# Swapping residues in a minibinder for a DUF7882 protein

The target is a DUF7882 domain-containing protein from Plantibacter.

Target sequence: MGFLRLGALRSQVDDQTLAQLEHVILTRMLDDQSFRLQLHRGRFHSSEPVTVSPEQPIVFAFDAEFEPPIDERMAAEMLEEIEITGGLHVVVA

Starting binder sequence: MSLEELARRRLRVRIIAPSAAGSERSILRFVAQLLERRDEGAGLSAEEFARAVLDYIEEEFGAELPFDEEERRQLLAIFRDSYDRLARARQ

A model of the two together, with the target as the first chain:
Amino acid sequence: MGFLRLGALRSQVDDQTLAQLEHVILTRMLDDQSFRLQLHRGRFHSSEPVTVSPEQPIVFAFDAEFEPPIDERMAAEMLEEIEITGGLHVVVA
Amino acid sequence: MSLEELARRRLRVRIIAPSAAGSERSILRFVAQLLERRDEGAGLSAEEFARAVLDYIEEEFGAELPFDEEERRQLLAIFRDSYDRLARARQ
């Protein structure tokens, strides 16, 4: 279990999901394009949405020795959700 | 392979920052400088390495990314483990 920091947002995140998020976020930041991110932890816990932008520091801290391989179809679906809606919803834990 | 590239592969923490297309590279350069000083004969334990890297990150980003105690413990553990692996890889 690694963790994600994005401004005031803090969440423990499994390394696979964290790697997917890193990939998607880096892809968007190369194009200088922001989006809204909301993390969902079960039925009762959703983070407040945060803006992921070139203006905010982000920390990815992985627990695994190496980053997990990227699921390219999932990454494409995540990028498409951002393109269509301006946001991304991710279930953690 | 350069010390920066080795650090990039082994330092299991990534920081992306806005002022900062170079800020991740700044962290990697700092780590490379620590390792270079160690190679030149300065003593550097895993504990000293981990503390130095965390102190650098908190100095550079702590106002916008304050870490809590659990996060600090996780980062220190990650950096100590990264240092041990870096030391083995260089032998």

All structures and effects on binding described here were predicted by computation, and none was measured.

## 1. P66E

The loop swap P66E left predicted affinity essentially unchanged, so the starting design was retained. Binder P66 had hydrogen-bonded to target R5 and R10 through its backbone, and glutamate did the same. Contacts made by the main chain can survive a very different side chain, which probably explains the tolerance.

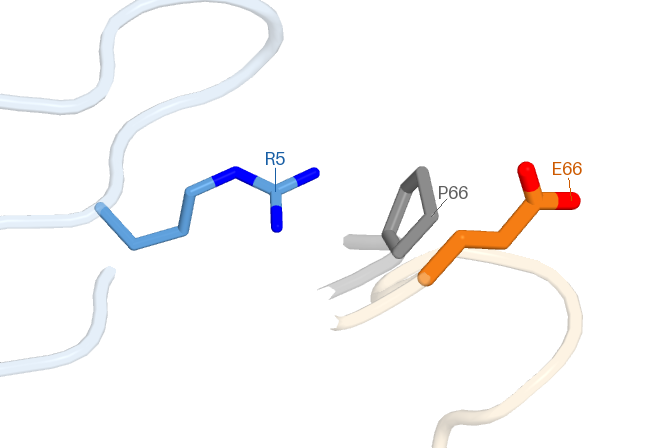
P66E beside target R5, with the old side chain gray, the new one orange and target residues blue. Only one of the repeated predictions is pictured each time, with dashes for its possible hydrogen bonds; the description keeps to bonds found in a majority of the models.

## 2. R9E and A77R

With R9E and A77R, the variant scored above the start and became the best design so far. Binder position 9, in helix 1, made no lasting target contact either way. In helix 4, arginine reached where alanine could not, forming a salt bridge with target D63. That charge pair is a plausible source of the gain, although the swaps were not separated. Meanwhile, binder R14 lost its salt bridge to target E67, and binder P66 its hydrogen bond to target R10.

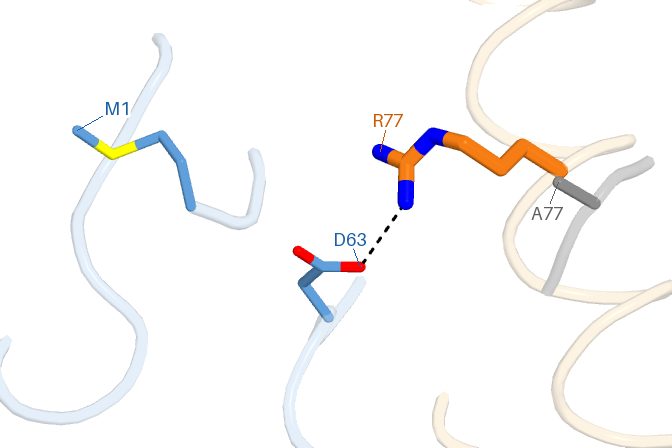
A77R with target M1 and D63.

## 3. I16F

I16F was expected to enhance affinity and was carried forward. In the binder's first strand, both residues packed against target L26 and F60 and made a backbone hydrogen bond with target I58. The larger aromatic ring may have filled this hydrophobic patch more completely. Nearby, binder R14 shifted its packing from target F60 to E22.

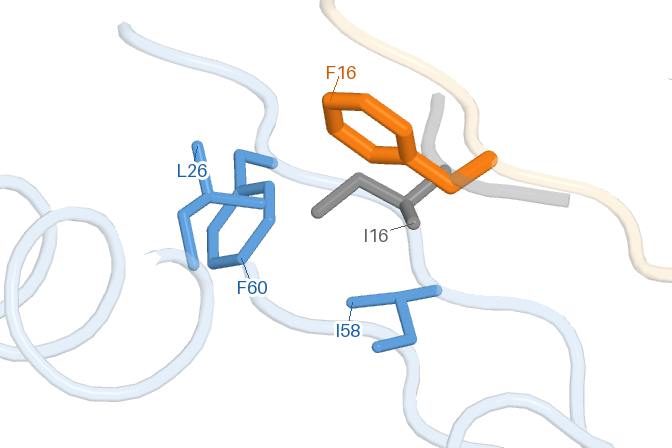
I16F with target L26, I58 and F60.

## 4. F16I and D39V

Combining F16I with D39V ranked lower than the best design so far, and neither swap was kept. Isoleucine retained the ring's partners, while binder R14 moved back from target E22 to F60. Binder position 39, in helix 2, had no stable target contact with either residue. The result agreed with the preference for phenylalanine in variant 3, though D39V may also have contributed.

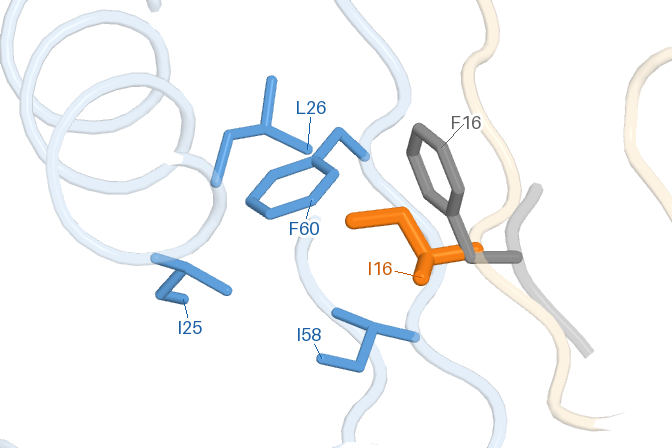
F16I with target I25, L26, I58 and F60.

## 5. R12K and D68T

The predicted effect of the loop swaps R12K and D68T was negative, and both were dropped. Binder K12 preserved arginine's backbone hydrogen bond and packing with target F62, and exchanged contact with target E67 for A64 and E65. Binder D68 had formed a salt bridge with target R10, which the uncharged threonine only grazed. Losing that charge pair is a likely cost, but the swaps were not tested apart.

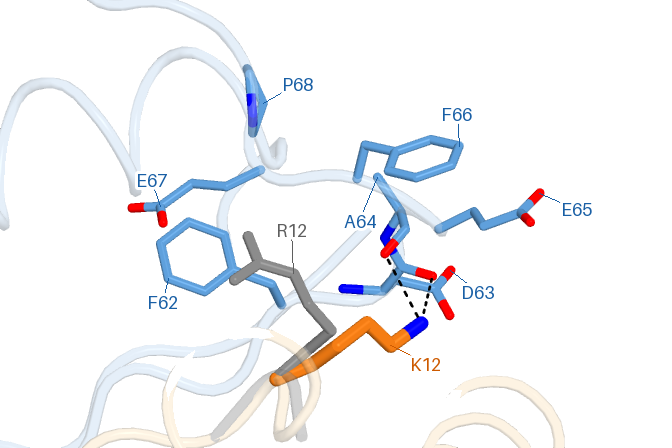
R12K beside the target stretch from F62 to P68.

## 6. R12A, P18D, E71R and L75N

A variant carrying R12A, P18D, E71R and L75N scored far below the best design so far and was discarded. It could not be placed reliably on the target, so only the old contacts offer clues. Binder R12 had rested against target F62 and E67, and binder P18 against target E55, Q56 and P57. In helix 4, E71 had formed salt bridges with target R5 and R10, and L75 had packed against target F3. Reversing a charge beside arginines and putting a polar group against an aromatic ring could each be costly, but no single swap can be blamed.

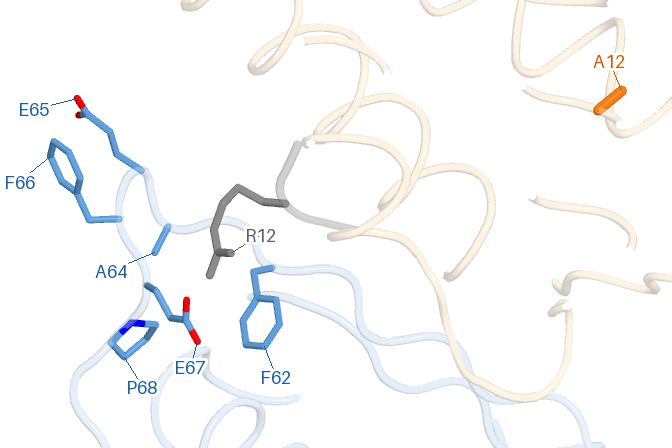
R12A, superimposed on the earlier design's pose, with target F62 and A64 through P68.

## 7. R14K, A17L, P66E and S82T

Together, R14K, A17L, P66E and S82T ranked higher, giving a new best design so far. In the binder's first strand, K14 kept arginine's salt bridge to target E22 and backbone bond to target F60, and restored the salt bridge to target E67. In the following loop, L17 packed against target P57, which alanine had only brushed, while binder L65 lost its packing on target R5 and P57.

Binder E66 kept the backbone bond to target R5, and position 82 in helix 4 still had no persistent contact. Since P66E alone had been neutral, the added charge pair and the larger hydrophobic side chain are the likelier contributors.

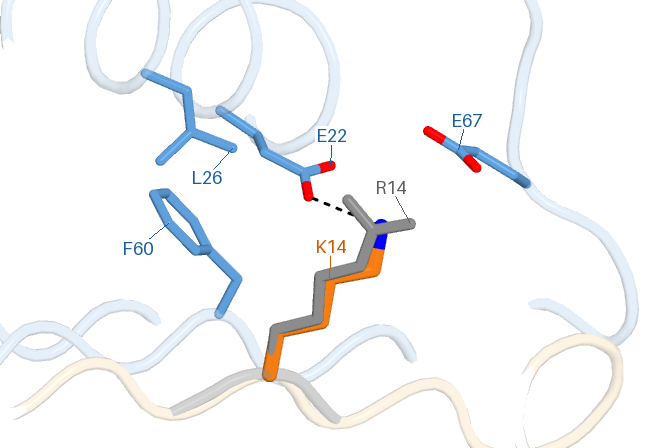
R14K with target E22, L26, F60 and E67.

## 8. G22N

G22N scored level with the best design so far and was not adopted. Neither glycine nor asparagine engaged the target consistently from this binder loop, so the added amide apparently had little to offer the interface.

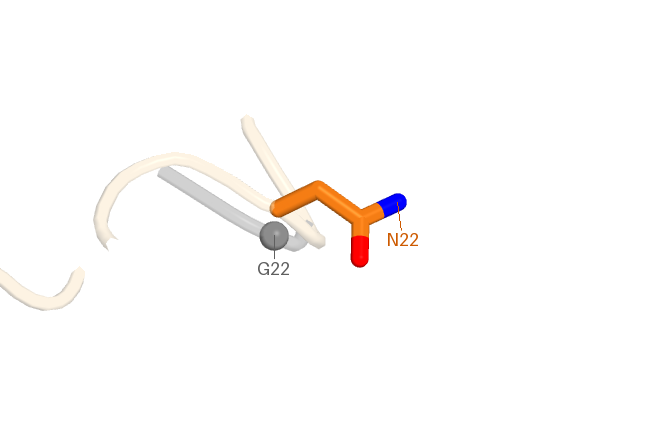
G22N, with no target residue near enough to draw.

## 9. R10Y and R85A

The pair R10Y and R85A was expected to enhance affinity, and both swaps were kept. Binder R10 in helix 1 had lacked a regular partner, whereas tyrosine packed against target F66. In helix 4, R85A reduced packing on target E65 to a light touch, and binder K14 also stopped packing on target E22. The new aromatic contact may have outweighed those losses, although R10Y was never tried alone.

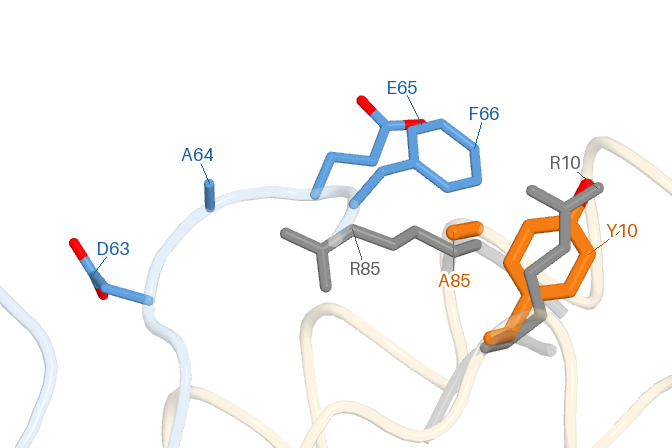
R85A and R10Y with target D63, A64, E65 and F66.

## 10. E66S and L75F

E66S with L75F ranked much lower and was set aside. Binder S66 maintained the backbone bond to target R5, as proline and glutamate had. In helix 4, however, L75 had packed against target F3, and phenylalanine lay against target V59 instead. Binder Q74 also lost its packing on F3, and binder D68 its packing on target R10. The bulkier ring probably disturbed the fit around F3, though a cost from serine cannot be excluded.

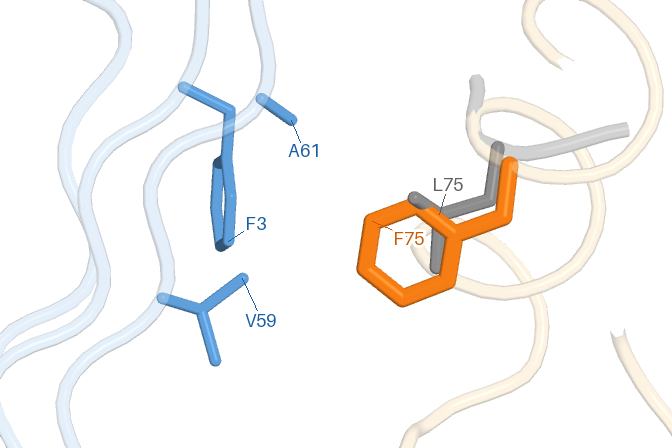
L75F with target F3, V59 and A61.

## 11. F67D

On its own, F67D was expected to reduce affinity sharply, and it was not kept. The variant had no dependable binding pose. In the best design so far, this binder loop residue had only skimmed target R5, R10 and V59, so its direct contacts hardly explain so large a loss. The ring may have supported the loop's shape or sheltered nearby hydrophobic surface, jobs that a small charged residue would do poorly.

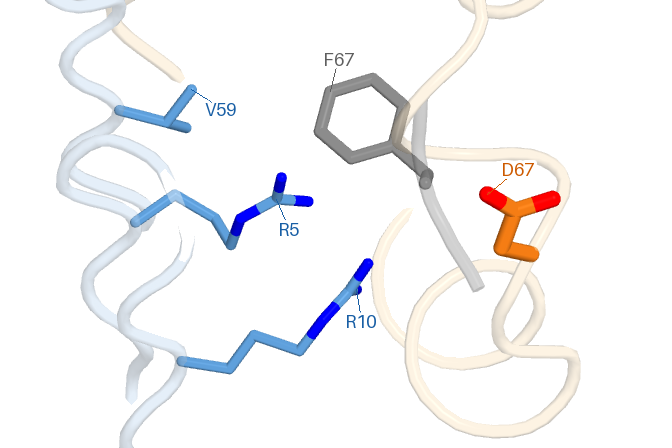
F67D, superimposed on the earlier design's pose, with target R5, R10 and V59.

## 12. A20E, E64Q, Q74S and D84N

The predicted effect of A20E, E64Q, Q74S and D84N was negligible, and the best design so far stood. Binder positions 20 and 84 had no sustained target contacts, and position 64 stayed at the fringe of target P57. In helix 4, Q74S gave up hydrogen bonds to target Q12 and the backbone of M1 but still packed against F3. Binder E70 picked up a hydrogen bond to target Q12, while binder K14 and I78 gained packing on target E22 and F62, respectively, perhaps compensating.

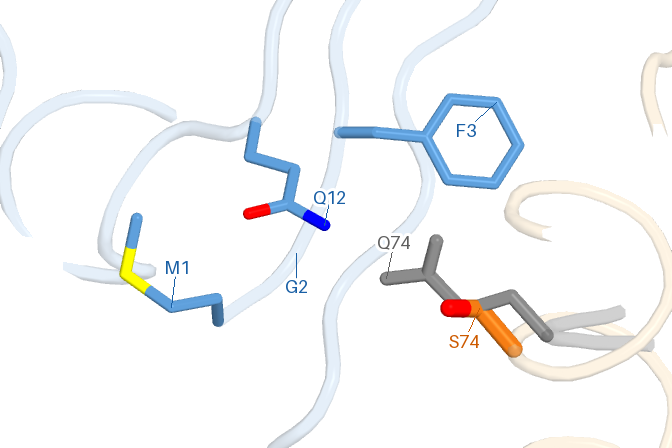
Q74S with target M1, G2, F3 and Q12.

## 13. E71L and Q74V

With E71L and Q74V in helix 4, the variant scored far below the best design so far and was rejected. Both new residues packed against target F3, but L71 could not form glutamate's salt bridges with target R5 and R10, and V74 lost the hydrogen bonds to target M1 and Q12. Binder L75 also left F3, and a new salt bridge from binder E66 to target R5 did not rescue the design. Because variant 12 had tolerated losing glutamine's hydrogen bonds, removing the charge at position 71 is the stronger suspect.

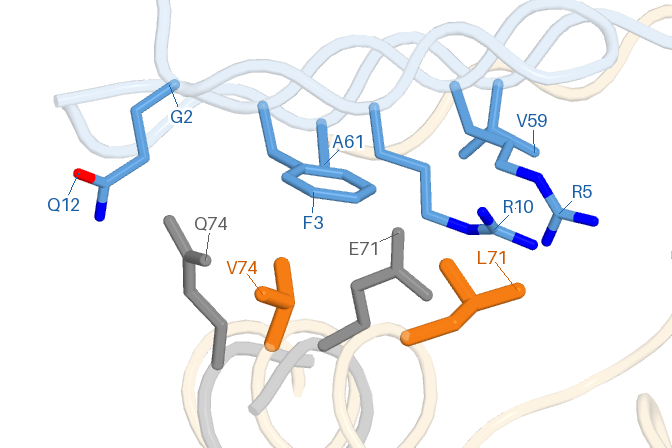
E71L and Q74V with target G2, F3, R5, R10, Q12, V59 and A61.

## 14. D81T

D81T ranked about the same as the best design so far and was left out. Neither residue held a target contact from this position in binder helix 4. Packing on target F62 passed from binder R12 to I78, with no apparent net benefit.

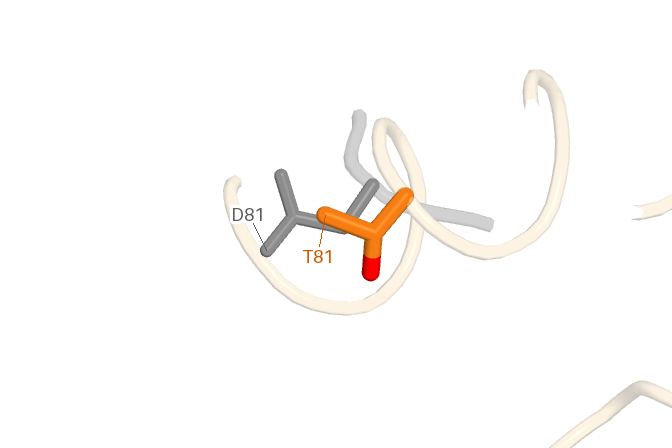
D81T, with no target residue within drawing range.

## 15. P18T and F67K

For the loop swaps P18T and F67K, the predicted effect was strongly negative, and neither was retained. Binder T18 traded proline's packing on target E55, Q56 and P57 for hydrogen bonding to the backbone of target P54. Binder K67 only brushed target R10, and the backbone bond from binder E66 to target R5 disappeared. With variant 11, this suggests that position 67 suits an aromatic ring better than either charge, though losing proline may also have mattered.

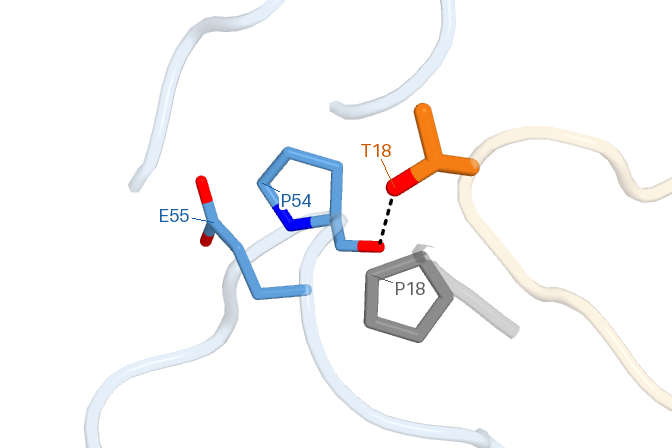
P18T with target P54 and E55, the old binder superimposed on the new pose.

## 16. L75Q and R77Y

L75Q and R77Y, both in helix 4, together ranked far lower and were abandoned. No trustworthy pose emerged. Binder L75 had packed against target F3, a poor neighbour for glutamine's polar amide, and binder R77 had made a salt bridge with target D63 that tyrosine cannot reproduce. Every variant that replaced L75 fared much worse, which points to a need for leucine, although each carried other swaps.

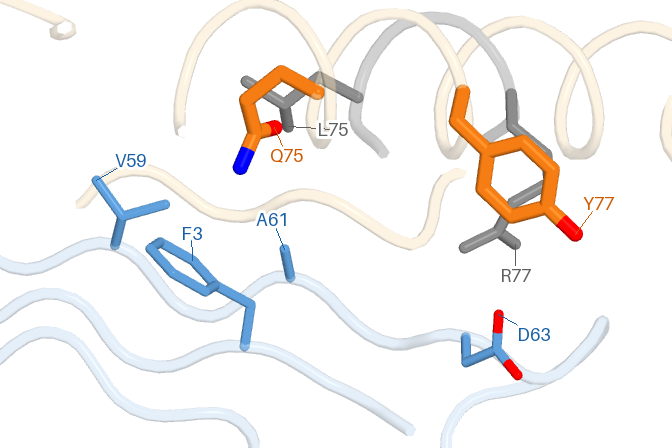
L75Q and R77Y with target F3, V59, A61 and D63.

## 17. E24Q

E24Q scored above the best design so far and was kept. This position in binder helix 2 had no enduring target contact before or after losing its charge. Binder K14 regained packing on target E22, but that also happened in the neutral variant 12, so the contacts do not explain the gain.

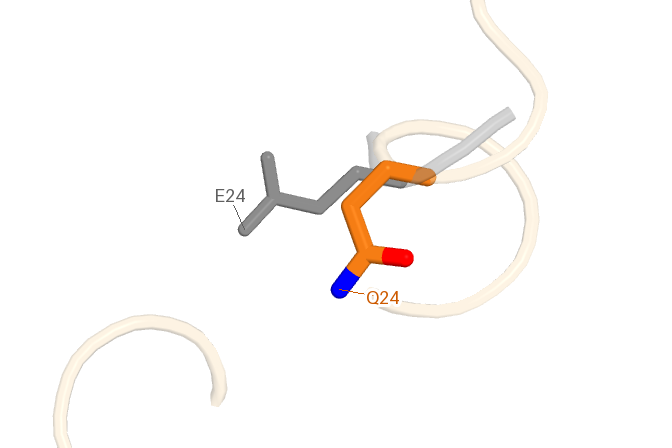
E24Q, with no target residue close enough to show.

## The final design

The best design overall carried R9E, R10Y, R14K, I16F, A17L, E24Q, P66E, A77R, S82T and R85A. It ranked far higher than the start, and its interface was predicted with confidence.

Final binder sequence: MSLEELAREYLRVKIFLPSAAGSQRSILRFVAQLLERRDEGAGLSAEEFARAVLDYIEEEFGAELEFDEEERRQLLRIFRDTYDALARARQ

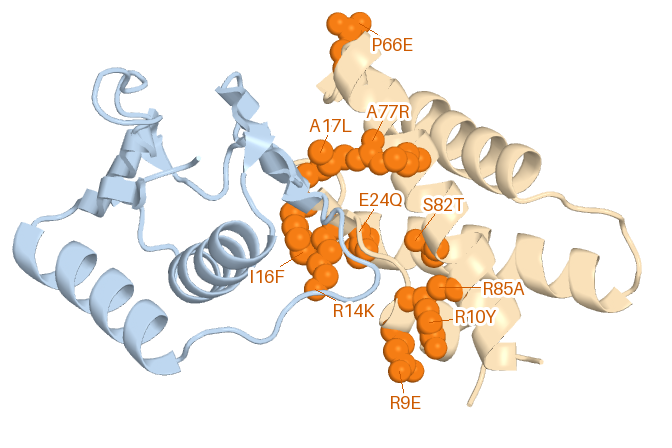
The final complex, with the target pale blue, the binder pale orange and side chains that differ from the start as orange spheres.

## What this target wants from a binder

The predictions favor a binder whose first strand and adjoining loop pair with the target's backbone, through R12, K14 and F16 to target F62, F60 and I58. Along this edge, they favor an aromatic ring at position 16 against target L26 and F60, and a positive residue at 14 facing target E22 and E67. Hydrophobic V13, I15, L17 and P18 cover the target's P57, V59 and A61, and Y10 from helix 1 meets target F66.

Around helix 4, the modelled interface favors leucine at 75 and phenylalanine at 67 beside target F3, acidic residues at 68 and 71 facing the target's R10 and R5, and arginine at 77 opposite target D63. Binder positions 22, 66 and 81 appeared tolerant of the swaps tried.

The predictions argue against a charge at binder position 67, a polar or bulkier residue at 75, and removing or reversing the negative charges at 68 and 71. Of these warnings, only the one for position 67 is backed by a swap tested alone.